Student: The site is a largely helical patch of a transposase helix-turn-helix domain-containing protein from Acanthoscelides obtectus. It mixes greasy and aromatic side chains with polar groups. How does a binder cover the former without burying the latter unpaired?

The target is MINICRKSFGEFYHLYRDARKYPEKFYEYLRMSKESFDLLLSHLDPYLCGIGTNFRERISAEQRLVITLRFLATGESYRSLALHFRLGVATVSNIVNHTCMVIWDTMKSDYLPKPTQATLG

The starting 64-residue minibinder is DDDDDDEDDELIDLLIERVGKYSKRDKRILEKRKKRAKNNPRRKKQLKMNAYILLYIGYLKSKQ

Modelled complex:
Amino acid sequence: MINICRKSFGEFYHLYRDARKYPEKFYEYLRMSKESFDLLLSHLDPYLCGIGTNFRERISAEQRLVITLRFLATGESYRSLALHFRLGVATVSNIVNHTCMVIWDTMKSDYLPKPTQATLG
Amino acid sequence: DDDDDDEDDELIDLLIERVGKYSKRDKRILEKRKKRAKNNPRRKKQLKMNAYILLYIGYLKSKQ
């Protein structure tokens, strides 16, 4: 699909979408099953939708999570991710940092104590 | 700054070890990033957050 826009050539539309069709590819791509990914996304979706100042880019919660998990699973730099996803480097950095904060805030009460800036009490 | 470095290293090592209980691959990636974060406090803060998130993901996988 080449109708337009940078995003239609990016990794999200070519690799991630294809990987969702094949469980083994999906696991290899994100280092988790499609079911685990969808469960995680369902927890985060209310907090990822419509946030930030990037409304004009319309980067979905699903894409934000994919980018963040690729960062974690592959050790890629923000610049490398930006190239592969056809986004600005600052956009990728903001997505990864914000999504990590959302994940952290969502799970801290259920799984981990808050470790850092705040009191650990 | 040296004191902050020591605290970060101890916490980071603990987190990396715990991540390894869920995934040797994720542990290896974190260890490589730790080496690259040497003497870089901002990268160490990111590394800590990454490790906590990987622990949560491991927890979610174990609940399936």

Tutor: It begins by laying its third helix across the target's Leu72, Cys100, Ile103 and Trp104, while Arg33 on its second helix hydrogen-bonds to the target backbone. Nothing here is measured in a lab: structures and outcomes are all computed. Each candidate is compared with the template, the best design so far.

Student: Suppose we introduce Y59R, where the binder's Tyr59 rests against the target's Tyr111. What happens to binding?

Tutor: Predicted binding stays put. Arg59 hydrogen-bonds to the backbone of the target's Leu120, and the pose shifts, with the binder's Leu54 gaining contacts and its Tyr56 losing some. These may cancel out.

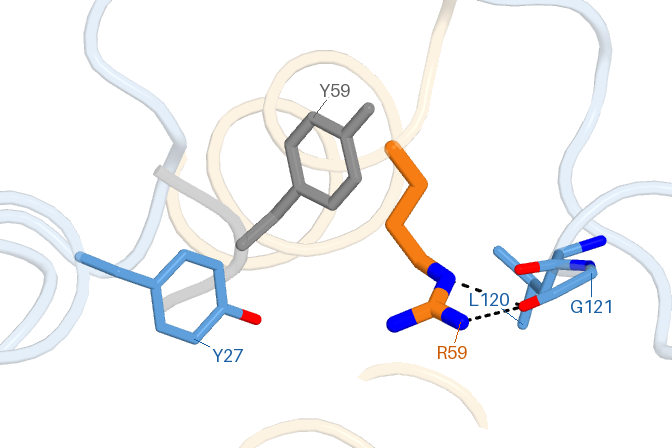
Y59R near the target's Tyr27, Leu120 and Gly121, with the old binder laid onto the new pose, the old side chain gray, the new orange and target residues blue. Each close-up shows one of several predicted models, with close polar atoms joined by dashes; some don't hold up in repeat predictions, and the text doesn't count them.

Student: The binder's Asn50 touches the target's Leu72. What happens to affinity with N50D?

Tutor: Predicted affinity falls, and no reliable pose emerges. Aspartate is similar in size but charged, so the likely cost is stripping water from a carboxylate beside a greasy surface.

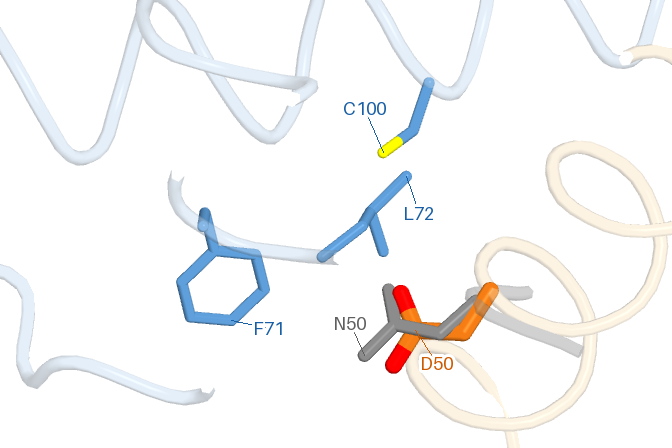
N50D with the target's Phe71, Leu72 and Cys100.

Student: The binder's Lys61 hydrogen-bonds to the backbone of the target's Arg31 and lies against Met32. Can I order K61Q without losing binding?

Tutor: Yes, binding is expected to hold steady. Gln61 keeps the Met32 contact but loses the hydrogen bond. The binder's Arg25 also stops sitting close to Arg31, and relief of that repulsion might compensate.

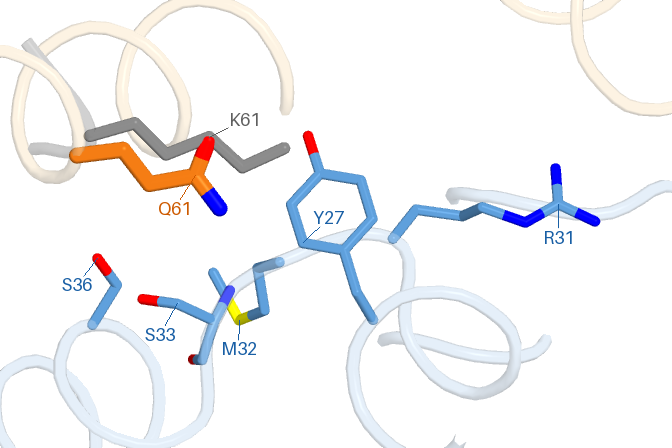
K61Q with the target's Arg31, Met32 and Ser36.

Student: Explain what K48Q does, given that the binder's Lys48 has no lasting target contact.

Tutor: It leaves modelled binding unchanged. Gln48 finds no steady partner either, so this charge seems to matter little.

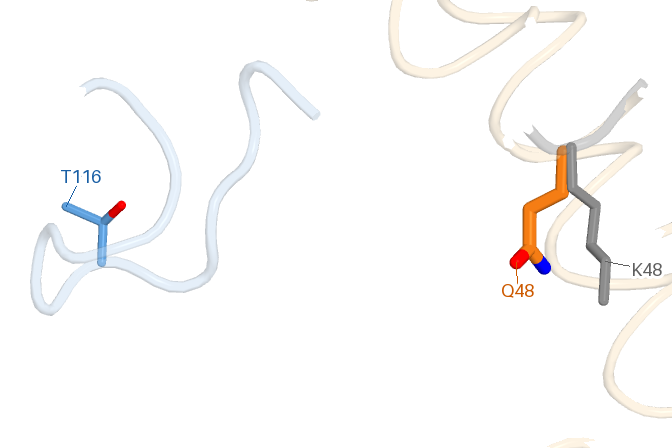
K48Q with the target's Thr116.

Student: The binder's Leu60 also lacks a steady contact. Predict the consequence of L60V for target engagement.

Tutor: Probably no change in the predicted engagement. Val60 only grazes the target's Ser36, and there seems to be little packing to lose.

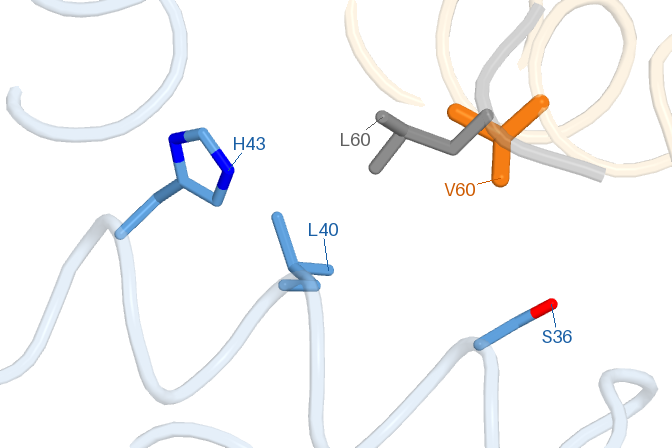
L60V with the target's Ser36, Leu40 and His43.

Student: The binder's last residue, Gln64, just brushes the target's Ser36. What happens to binding with Q64L?

Tutor: Computed binding stays put. Leu64 settles against Ser36, and the binder's Met49 reaches the target's Trp104, but a small polar serine presumably offers leucine little reward.

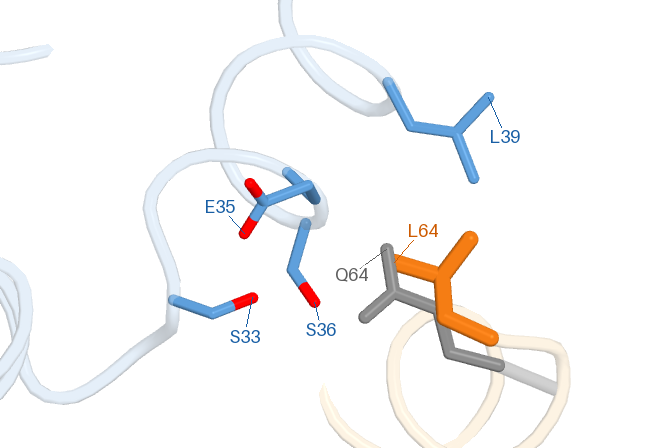
Q64L with the target's Ser33, Glu35, Ser36 and Leu39.

Student: The binder's Tyr56 lies on the target's Met107 and Tyr111. What does Y56R do to affinity?

Tutor: Predicted affinity holds steady. In a shifted pose, Arg56 keeps Met107, runs along the target's Pro113 to Pro115, and hydrogen-bonds to the backbone of Leu112 and Pro113. Those gains may only repay the lost packing on Tyr111.

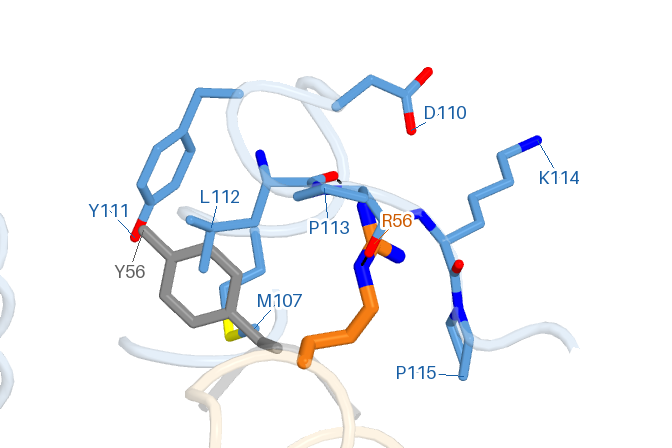
Y56R with the target's Met107 and Asp110 through Pro115.

Student: Back to the binder's Tyr59, on the target's Tyr111. Can I order Y59F without losing binding?

Tutor: Yes, predicted binding should hold. Phe59 has no steady contact, while the binder's Leu11 picks up the target's Pro115. Both replacements give up Tyr111 without penalty, so that contact looks dispensable.

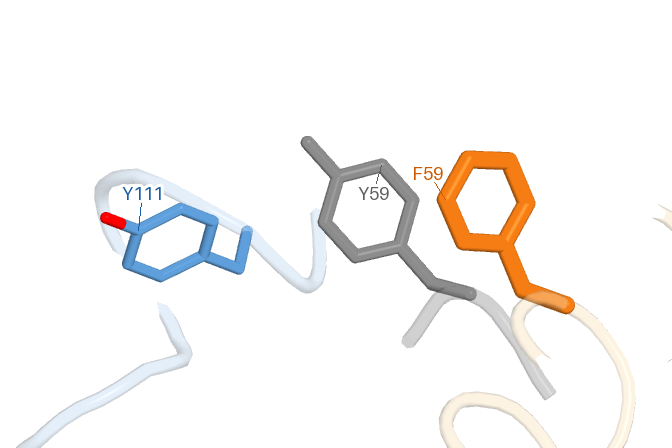
Y59F with the target's Tyr111.

Student: Explain what Y52L does. The binder's Tyr52 sits against the target's Trp104 and Pro115.

Tutor: It leaves predicted binding unchanged. Leu52 contacts Trp104 and Met107, and the pose shifts, bringing the binder's Ile57 and Leu60 onto the target's Leu40 and Leu39. An aromatic ring appears unnecessary here. The template is still the starting design.

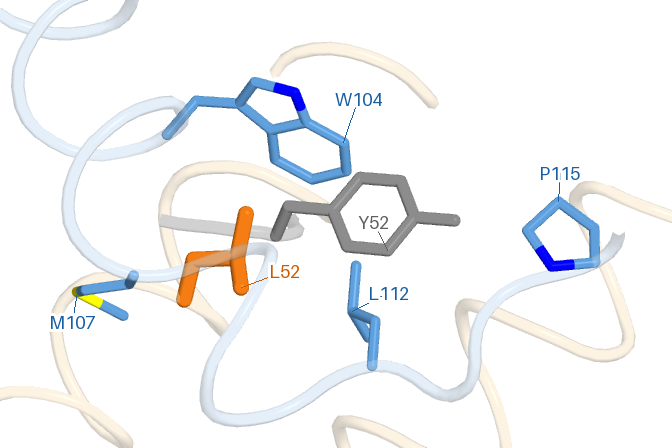
Y52L with the target's Trp104, Met107, Leu112 and Pro115.

Student: Return to the binder's Asn50, against the target's Leu72. Predict the consequence of N50H.

Tutor: Stronger engagement is predicted, and this candidate becomes the template. His50 covers the target's Phe71 as well as Leu72, while the binder's Met49 and Ile57 gain Trp104 and Leu69. A flat, mostly neutral ring plausibly suits this greasy spot better than a small amide or aspartate's charge.

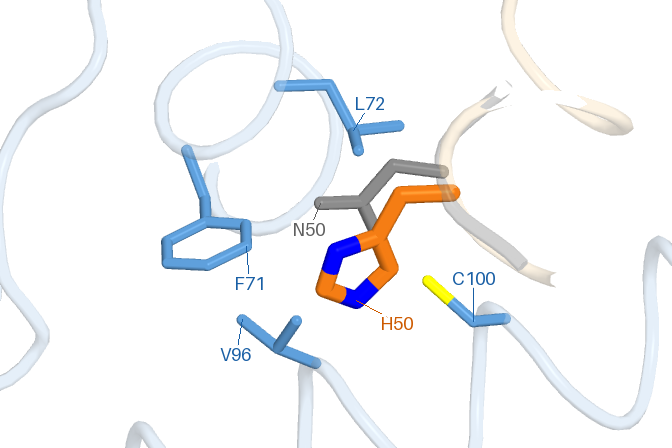
N50H with the target's Phe71, Leu72, Val96 and Cys100.

Student: In this template, Leu15 on the binder's first helix touches the target's Pro115. What happens to binding with L15N?

Tutor: Predicted binding decreases, with no trustworthy pose to inspect. Asparagine is polar and a poor helix former, so it may weaken both that contact and the binder's own fold.

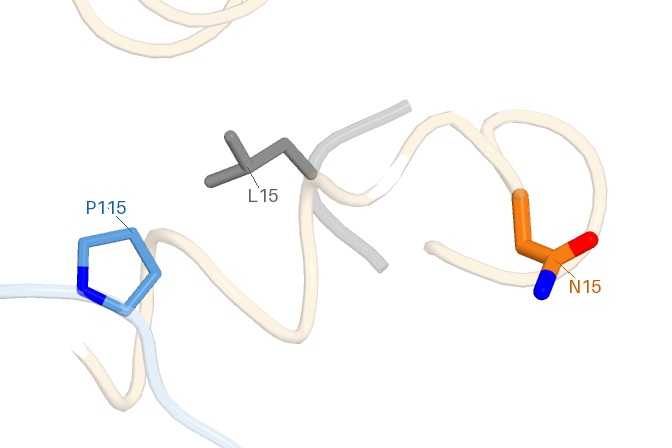
L15N with the target's Pro115, the variant laid onto the earlier design's pose.

Student: The binder's Leu11 also leans on Pro115. What happens to affinity with L11M?

Tutor: Modelled affinity holds steady. Met11 keeps Pro115 and adds the target's Thr116, while the binder's Ile57 loses Leu69. One greasy side chain seems to serve as well as the other.

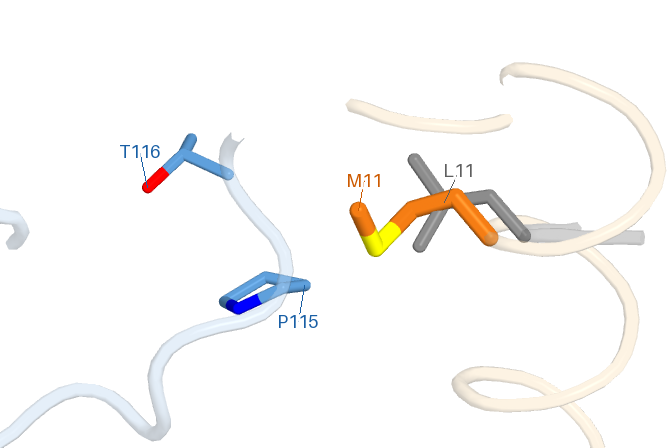
L11M with the target's Pro115 and Thr116.

Student: The binder's Tyr52 now contacts the target's Trp104, Leu112, Lys114 and Pro115. Can I order Y52K without losing binding?

Tutor: Yes, predicted binding improves greatly, and this becomes the template, carrying N50H and Y52K. Lys52 keeps only Trp104. Elsewhere, the binder's Arg25 hydrogen-bonds to the backbone of the target's Ala73, His50 hydrogen-bonds to Asn97, and Gln46 rests against Asn97. Lysine can lay its carbon chain on tryptophan with its charge in water, perhaps letting the helix seat better. Leucine gave no such gain, so losing the ring may not be enough, though that candidate lacked His50.

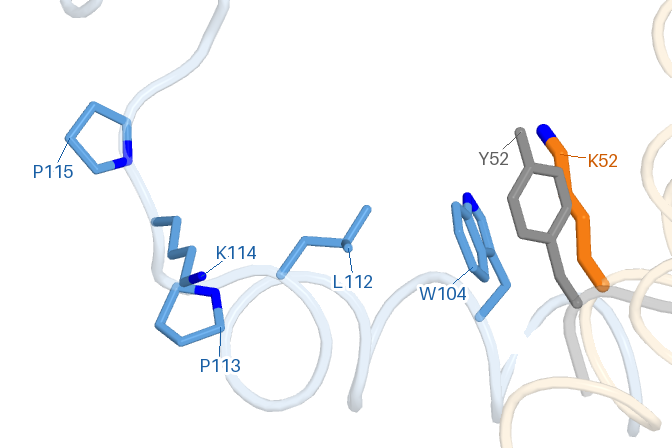
Y52K with the target's Trp104 and Leu112 through Pro115.

Student: Explain what I53P does. The binder's Ile53 nestles among the target's Leu72, Cys100, Ile103 and Trp104.

Tutor: It leaves computed binding unchanged. Pro53 keeps Cys100 and Ile103. The binder's Gln46 and His50 gain hydrogen bonds to the target's Tyr78, though His50 loses Leu72. Proline usually strains a helix, which may offset the new bonds.

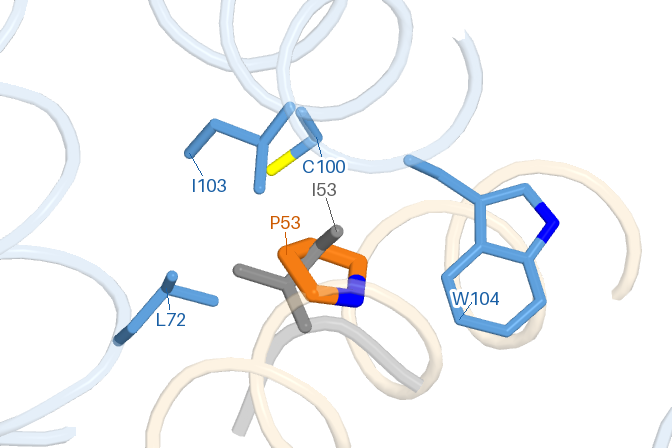
I53P with the target's Leu72, Cys100, Ile103 and Trp104.

Student: The binder's Lys61 still hydrogen-bonds to the backbone of the target's Arg31. Predict the consequence of K61T.

Tutor: Far weaker engagement is predicted. The binder takes a different pose, with Thr61 scarcely reaching the target's Leu39. Glutamine lost the same bond harmlessly on the starting design, so that bond alone may not explain this. Threonine's short, branched side chain may lack the reach or suit the helix poorly.

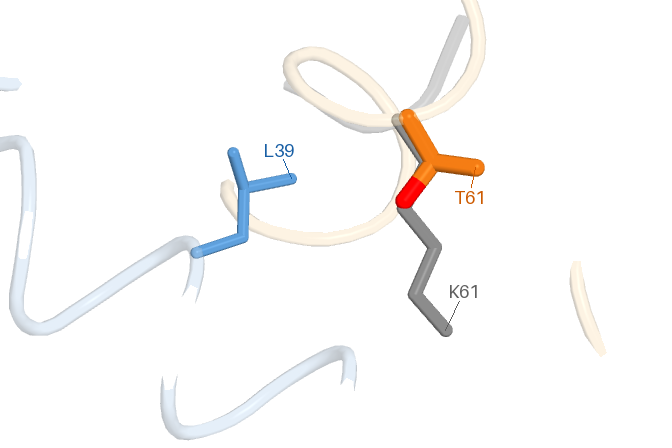
K61T with the target's Leu39, the old binder laid onto the new pose.

Student: Take the binder's Ile53 again, among the target's Leu72, Cys100, Ile103 and Trp104. What happens to binding with I53A?

Tutor: Predicted binding increases, and I53A joins the template. Ala53 touches just Cys100 and Ile103, and the binder's Gln46 hydrogen-bonds to the target's Tyr78. Proline made those contacts too, so the inference is that a small residue fits well here, and alanine supplies that without straining the helix.

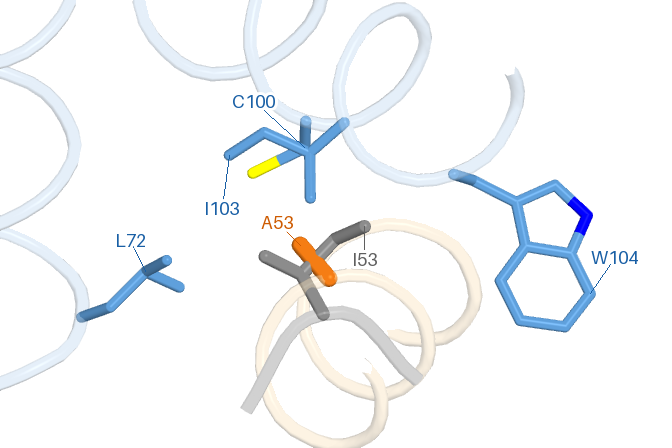
I53A with the target's Leu72, Cys100, Ile103 and Trp104.

Student: The binder's Met49 lies over the target's Cys100 and Met101. What happens to affinity with M49D?

Tutor: Predicted affinity holds steady, so the template stands. Asp49 only skims Cys100, and the binder's Leu55 gains the target's Tyr111. The contacts don't clearly explain why the lost packing costs so little.

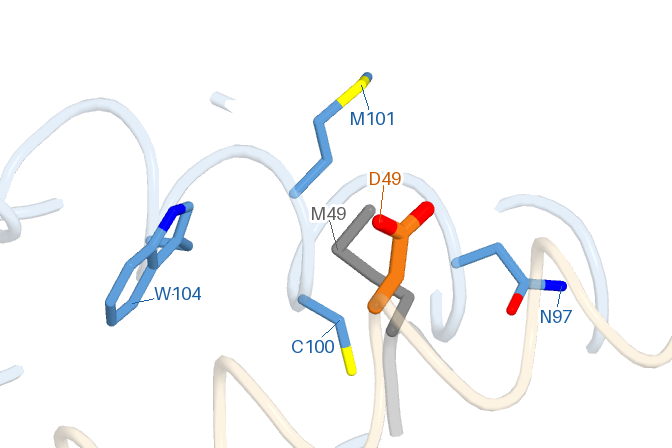
M49D with the target's Asn97, Cys100, Met101 and Trp104.

Student: Which design comes out best overall?

Tutor: The one carrying N50H, Y52K and I53A. It has a confidently modelled interface and is predicted to bind far better than the start.

Its sequence is DDDDDDEDDELIDLLIERVGKYSKRDKRILEKRKKRAKNNPRRKKQLKMHAKALLYIGYLKSKQ

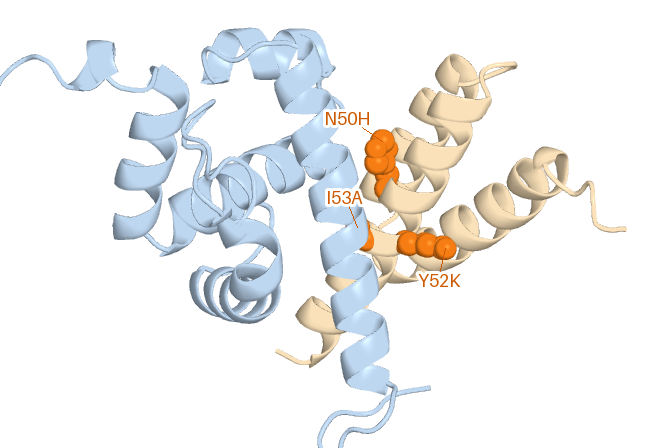
The whole final complex, target pale blue and binder pale orange, with the side chains changed by N50H, Y52K and I53A as orange spheres.

Student: So what does this target want from a binder?

Tutor: The predictions favor a well-seated third helix with three features. At binder position 50, histidine covers the target's Phe71 and Leu72 and hydrogen-bonds to Tyr78 and Asn97, helped by the binder's Gln46. At 52, a flexible lysine lies on Trp104. At 53, a small, helix-friendly alanine faces Cys100 and Ile103.

Around them, the binder's Leu54, Tyr56 and Leu60 cover greasy target surface, while its second helix offers Arg25 and Arg33 to the target backbone and Ile29 to Ala73 and Thr74. Of these, only 56 and 60 are varied, and each tolerates its replacement on the starting design, as do 48, 59 and 64. Positions 11 and 49 look permissive on later templates.

The predictions also favor keeping leucine at 15 and a long polar side chain at 61. They argue against aspartate at 50, asparagine at 15 and threonine at 61, and against assuming that the side chain touching the most target residues fits best.